Q: The target is protein S100 from Neopterygii: MMESAIGVLVSQFKAYAGSDGSSDTLSKGEFRRLVTSELPNFVKNAGVPAVVDQLMSSLDENNDGELNFLEFWQLIGHLASKHGGFSQ

The starting design is a 73-residue minibinder: SNRTLAELYGMSDEQLIEFLVRIIREYPAAAEVYVEFFDSTIAKVAGRSAEAARDLRAFKRLLRRAKRRVEAQ

Backbone model:
């Protein structure tokens, strides 16, 4: 049951990561497309576009600038907590 | 921090709750953004697979349980 749910979330992630048909990781452009398409409230509350641009710049400092599924979740959770203004 | 995907597939509900607790404790607003992604995914799959939508809603309940556990300390 939980394996099925995780698989569905991974498939959603892979739809953006594999826009060229071959990647299990998100590039900067793919990440931007995913968050703007799927997470409009996160983007709105995080003070987009500066936060998204800041995030894209930080990806240049990481290894290869790509995010796997777990790194993606940790990063958006971090940004939501730092800038998002959610439940604070 | 860099758990493999295979490890997630092997977790019991309680292990998954504890994994989520660690994330939410470090990133308190993470639960809200994860719920938004779950809801977006549910909306896309509900017409194609009731089972997938049901499983995602169950995962949302586990995420909420993890959030309550963090709040309770």
């Amino acid at each position: 049951m939980m394996e099925s749910a995780i698989g569905v979330l991974v498939s959603q992630f892979k739809a953006y990561a594999g826009s060229d048909g071959s990647s299990d990781t998100l590039s900067k452009g793919e990440f931007r497309r995913l968050v703007t398409s799927e997470l409009p409230n996160f983007v709105k509350n995080a003070g987009v576009p500066a936060v998204v641009d800041q995030l894209m710049s930080s990806l240049d400092e990481n290894n290869d600038g790509e995010l796997n599924f777990l790194e993606f979740w940790q990063l958006i959770g971090h940004l939501a907590s730092k800038h998002g203004g959610f439940s604070q | 921090s860099n758990r493999t995907l295979a490890e997630l597939y092997g977790m019991s509900d309680e292990q998954l709750i504890e994994f989520l607790v660690r994330i939410i404790r470090e990133y308190p607003a993470a639960a809200e953004v994860y719920v938004e992604f779950f809801d977006s995914t549910i909306a896309k799959v509900a017409g194609r697979s009731a089972e997938a939508a049901r499983d995602l809603r169950a995962f949302k309940r586990l995420l909420r349980r993890a959030k309550r556990r963090v709040e309770a300390q």

What is the site like?

A: It is largely helical. The target offers hydrophobic side chains, including Leu9, Leu39 and Trp73, alongside polar Glu38 and Asn41. The binder's third helix covers much of this surface, helped by its other helices. All structures and binding effects here are computed, with an interface score standing in for experiment.

Q: Each round mutates the baseline, the best binder so far. What does Glu36Ala do?

A: It is far inferior by the score. Glu36, in the third helix, hydrogen-bonds to target Asn41 and the backbone of Asn41 and Phe42. Alanine's methyl group cannot, which may explain why no reliable pose emerges.

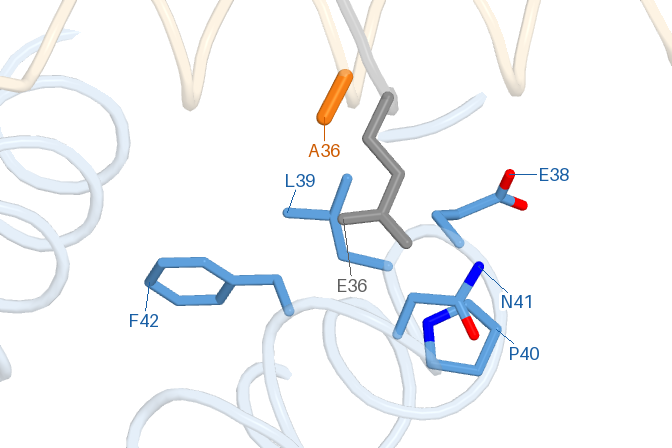
Glu36Ala near target Asn41 and Phe42, with the old side chain gray, the new orange and target residues blue. The close-ups each come from a single predicted structure, whose polar contacts are dashed; some don't hold up in repeat predictions, and the text doesn't count them.

Q: And Phe19Arg with Glu32Gln?

A: The pair is far inferior, and its placement is uncertain. Phe19, in the second helix, only grazes target Leu70, and binder Glu32 has no lasting partner, so contacts leave this unexplained.

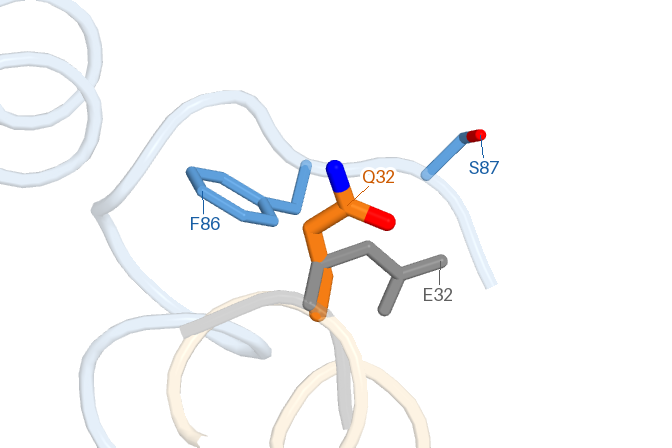
Glu32Gln near target Phe86 and Ser87.

Q: What about Tyr27Arg with Asp55Tyr?

A: By the score, it is much inferior. The binder's loop residue Tyr27 lies against target Gly77, His78 and Ser81, while Asp55, in its fourth helix, hydrogen-bonds to target Ser4. Disturbing either could account for the unsettled pose.

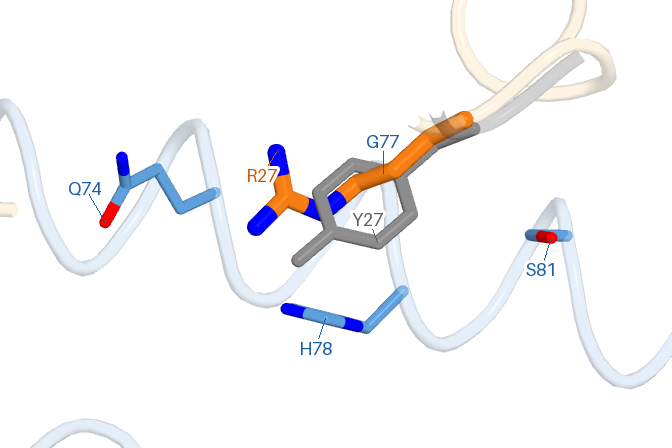
Tyr27Arg beside target Gly77, His78 and Ser81.

Q: How does Arg3Val with Ala29Gly fare?

A: It is superior by the score and becomes the baseline. Val3, in a loop, brushes target Leu70, where arginine has no steady contact. Gly29 gives up alanine's packing on target Ala80 and Ser81 and a backbone hydrogen bond to the latter. Neither change clearly explains the gain.

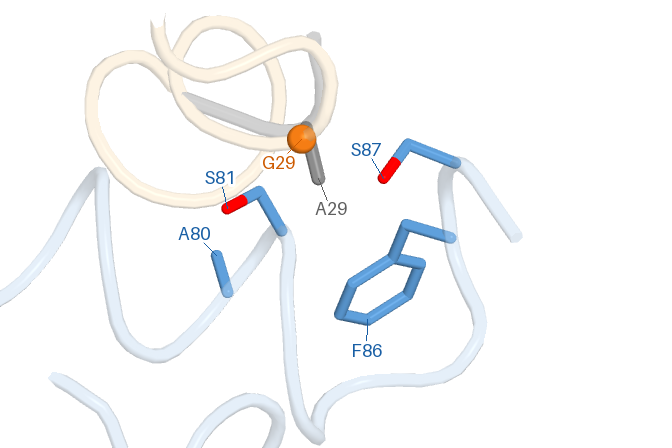
Ala29Gly beside target Ala80 and Ser81.

Q: Tyr27Phe with Tyr34Phe?

A: Far inferior, with no dependable pose. Both rings lose their hydroxyls. Binder Tyr34 hydrogen-bonds to the backbone of target Trp73, so that loss is a plausible cause, though the mutations are not separated.

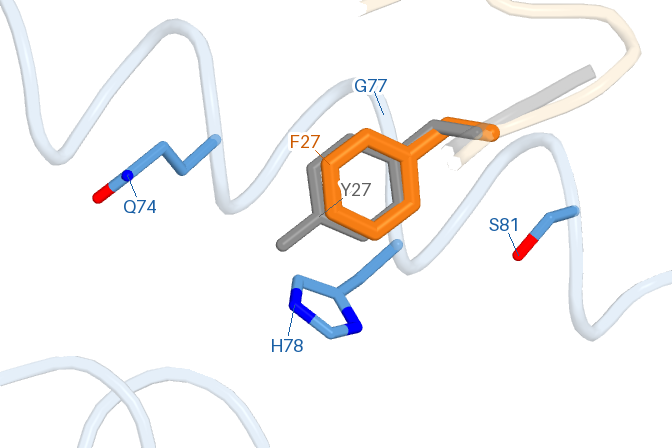
Tyr27Phe near target Gln74, Gly77 and His78.

Q: What does Ile23Pro do?

A: The score rates it superior, so it is carried forward. Neither residue steadily touches the target, but binder Phe19 now packs against target Leu70 and Trp73, and binder Leu20 also reaches Trp73. Proline may bend the second helix, bringing these neighbors closer.

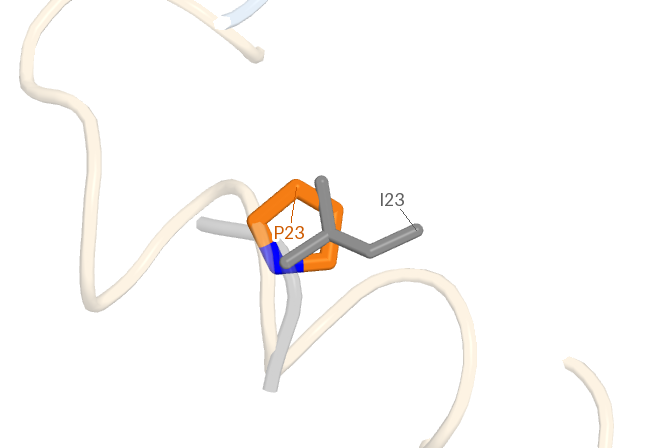
Ile23Pro, with no target residue close enough to draw.

Q: And Leu8Met with Tyr34Ile?

A: That is inferior by a wide margin. In the first helix, position 8 trades target Ile6 for Phe69. Ile34 still touches target Trp73, but loses the hydrogen bond and the packing against Ile76 and Gly77. New contacts elsewhere apparently cannot compensate.

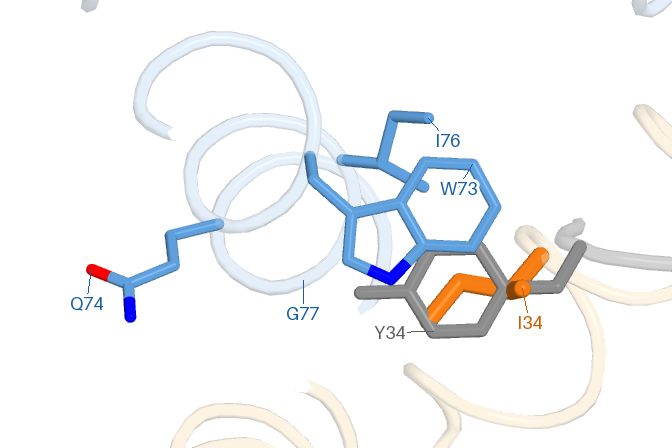
Tyr34Ile beside target Trp73, Ile76 and Gly77.

Q: Tyr9Met with Val33Lys?

A: Much inferior, and not reliably placed. Tyr9 covers target Ile6 and Gly7, while Val33 sits among target Leu39, Phe42, Ile76 and Ala80. Burying a charge there is probably costly, though losing the tyrosine ring may also matter.

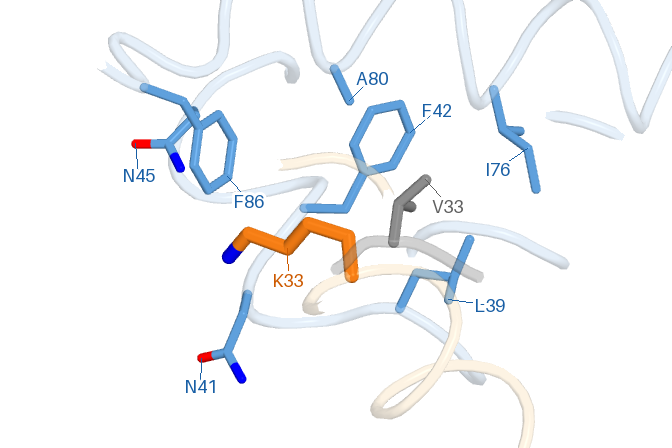
Val33Lys laid onto the earlier pose, near target Leu39, Phe42 and Ile76.

Q: How about Tyr34Phe with Glu36Ile?

A: This pair scores as far inferior. It removes the groups that hydrogen-bond to the target backbone at Trp73, Asn41 and Phe42. No convincing pose remains, suggesting that hydrophobic bulk cannot replace them.

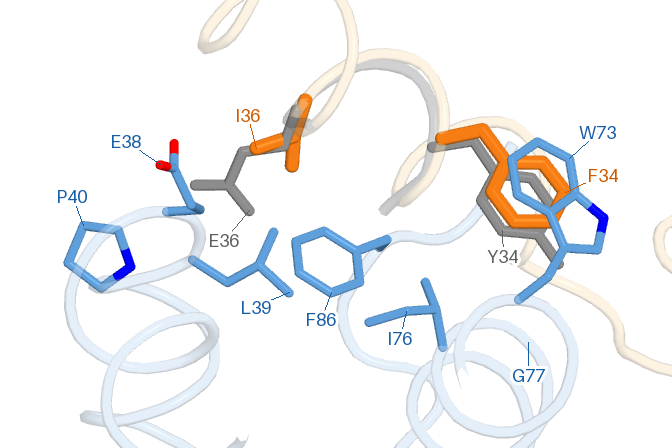
Glu36Ile and Tyr34Phe near target Leu39, Trp73 and Ile76.

Q: Tyr9Met with Ser40Pro?

A: Again far inferior, with an uncertain pose. Ser40 hydrogen-bonds to both the side chain and backbone of target Glu38. Proline lacks that hydroxyl and may distort the third helix, while methionine may fit target Ile6 and Gly7 less well than a flat ring.

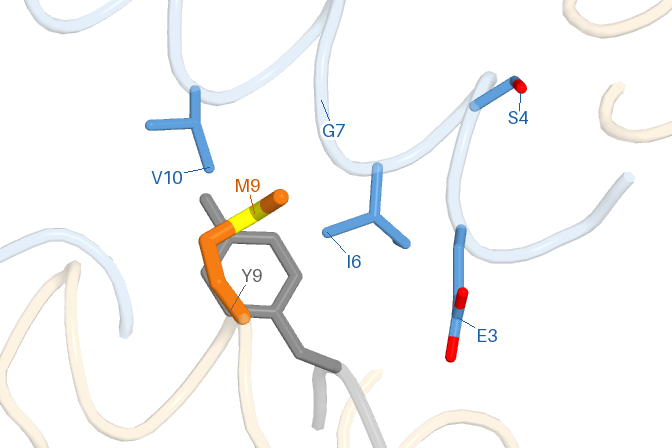
Tyr9Met beside target Ile6 and Gly7.

Q: What happens with Tyr34Pro and Phe59Tyr?

A: The result is greatly inferior and has no settled placement. Proline removes the ring lying against target Trp73 and can disrupt a helix. Tyr59 adds a hydroxyl where the fourth helix meets nonpolar target Ala5, Ile6 and Leu9. Either could hurt.

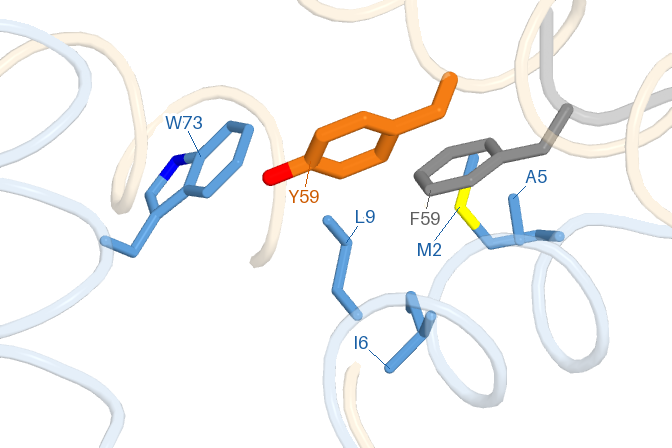
Phe59Tyr near target Ala5, Ile6 and Leu9.

Q: Thr41Val with Asp55Tyr?

A: Far inferior by the score. Val41 keeps threonine's contacts with target Leu9 and Gln12, and Tyr55 touches target Ser4 as well as Ala5. Despite some gains elsewhere, binder Leu8 and Tyr9 lose target Ile6, and binder Glu32 loses target Phe86, suggesting an unfavorable shift.

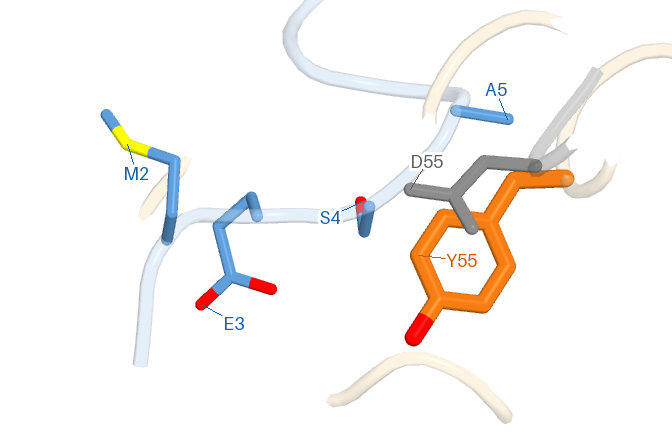
Asp55Tyr beside target Ser4 and Ala5.

Q: And Lys44Tyr alone?

A: It is markedly inferior. Lys44, in the third helix, forms a salt bridge with target Glu38. Neutral tyrosine cannot replace that charge pairing, which likely explains the doubtful pose.

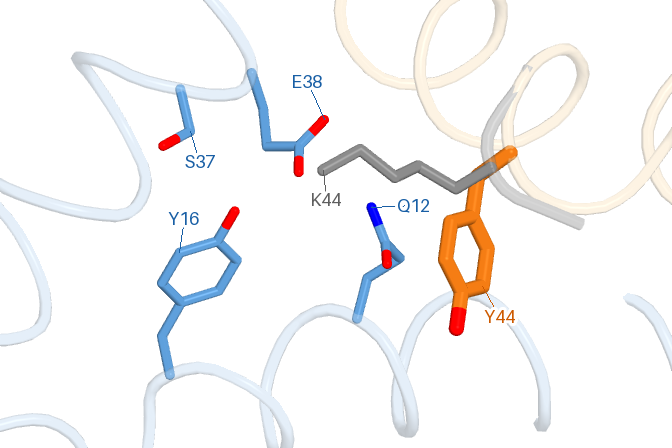
Lys44Tyr near target Tyr16 and Glu38.

Q: Phe37Lys?

A: The score puts it far below the baseline. Phe37 nestles among target Leu9, Gln12, Leu39, Phe72 and Trp73. Lysine yields no trustworthy pose, probably because this mostly hydrophobic hollow suits a ring better than a charge.

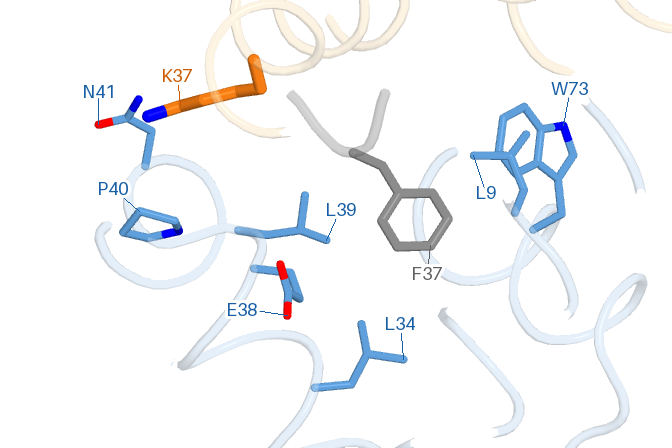
Phe37Lys laid onto the earlier pose, near target Leu9, Leu39 and Trp73.

Q: What about Tyr34Met with Phe59Asp?

A: Far inferior, with the pose unresolved. Methionine cannot reproduce tyrosine's hydrogen bond to target Trp73, and aspartate would bring a charge against target Ile6 and Leu9. Both plausibly contribute.

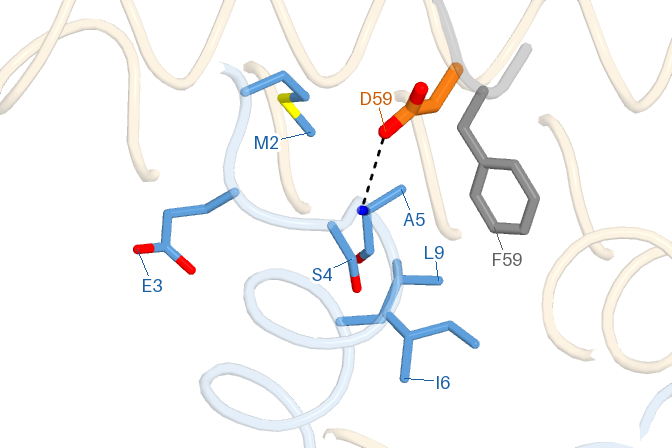
Phe59Asp near target Ala5, Ile6 and Leu9.

Q: Leu5Met with Ser40His?

A: This too is much inferior and lacks a clear pose. Leu5, in the first helix, rests on target Val10. Methionine may fit there differently, and histidine may be too bulky to copy serine's hydrogen bonds to target Glu38.

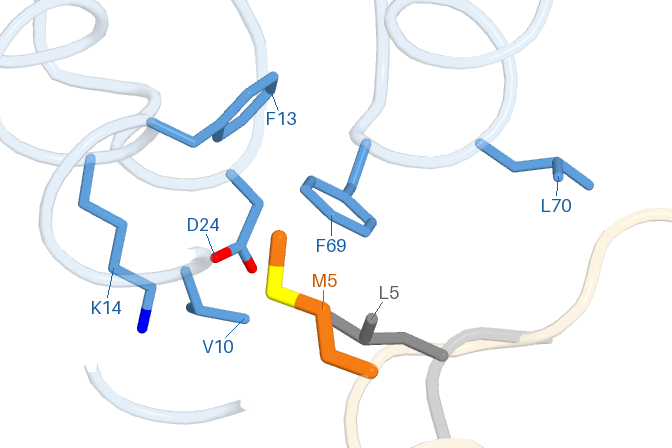
Leu5Met near target Val10 and Phe69.

Q: How does Ala30Leu do?

A: It is inferior by a large margin. Ala30, early in the third helix, sits against target Gly77. Such a close approach probably leaves no room for leucine, and the variant cannot be placed with confidence.

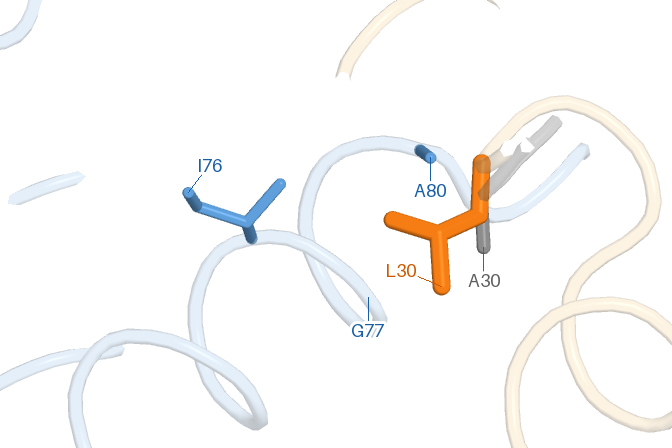
Ala30Leu beside target Ile76, Gly77 and Ala80.

Q: Pro28Gln with Val33Tyr?

A: By the score, far inferior. Loop position 28 only skims the target either way. Tyr33 reaches target Gly85 and Phe86 but loses Leu39. Binder Glu36 also loses its bond to target Phe42, and binder Phe19 and Tyr34 lose some packing, so the larger ring may wedge the surfaces apart.

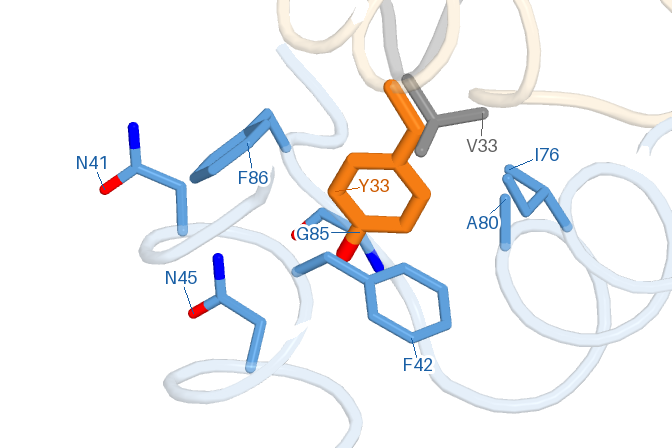
Val33Tyr near target Phe42, Ile76 and Phe86.

Q: And Glu32Asn with Phe38Val?

A: The pair is superior by the score and joins the baseline. Asn32 keeps glutamate's contact with target Phe86. Val38 retains target Leu9 but leaves Trp73, which also loses binder Phe37 and meets binder Phe59 instead. Binder Thr41 gains target Val8. This repacking may help, though neither mutation is isolated.

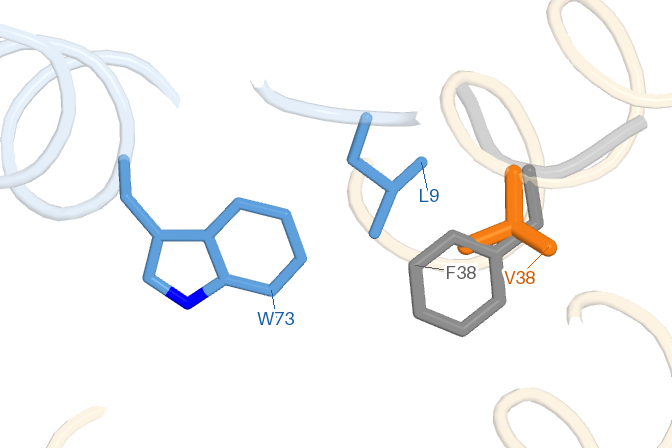
Phe38Val beside target Leu9 and Trp73.

Q: Which design is best overall?

A: The one carrying Arg3Val, Ile23Pro, Ala29Gly, Glu32Asn and Phe38Val, which is far superior to the start by the score and has a confidently predicted interface: SNVTLAELYGMSDEQLIEFLVRPIREYPGAANVYVEFVDSTIAKVAGRSAEAARDLRAFKRLLRRAKRRVEAQ

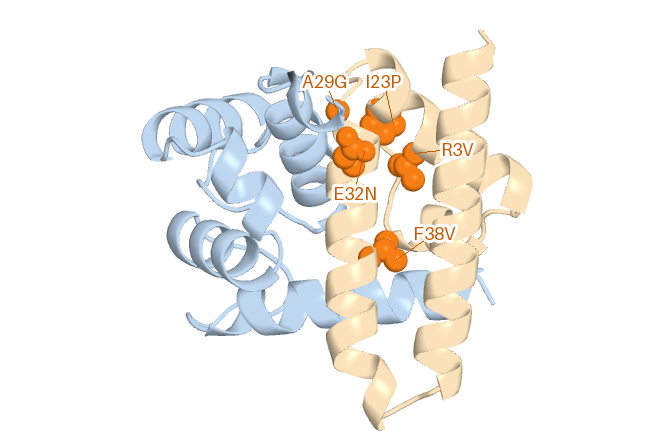
The final complex, with the target pale blue, the binder pale orange and the changed side chains as orange spheres.

Q: What does this target want from a binder?

A: The predictions favor a third helix that combines hydrophobic packing with polar anchors. Single mutations give the clearest evidence: small Ala30 against target Gly77, hydrogen-bonding Glu36 at target Asn41 and Phe42, aromatic Phe37 by target Leu9 and Leu39, and positive Lys44 opposite target Glu38. Pro23 is also favored, perhaps for how it positions the second helix.

Paired mutations suggest, less firmly, keeping the binder's Val33 compact and nonpolar, the hydroxyls of Tyr34 and Ser40, and the rings of Tyr9, Tyr27 and Phe59. Position 38 accepts a smaller hydrophobic residue, at least alongside Asn32. The predictions disfavor charges in hydrophobic patches, extra bulk where the helices approach closely, and removing side chains that hydrogen-bond to the target's backbone.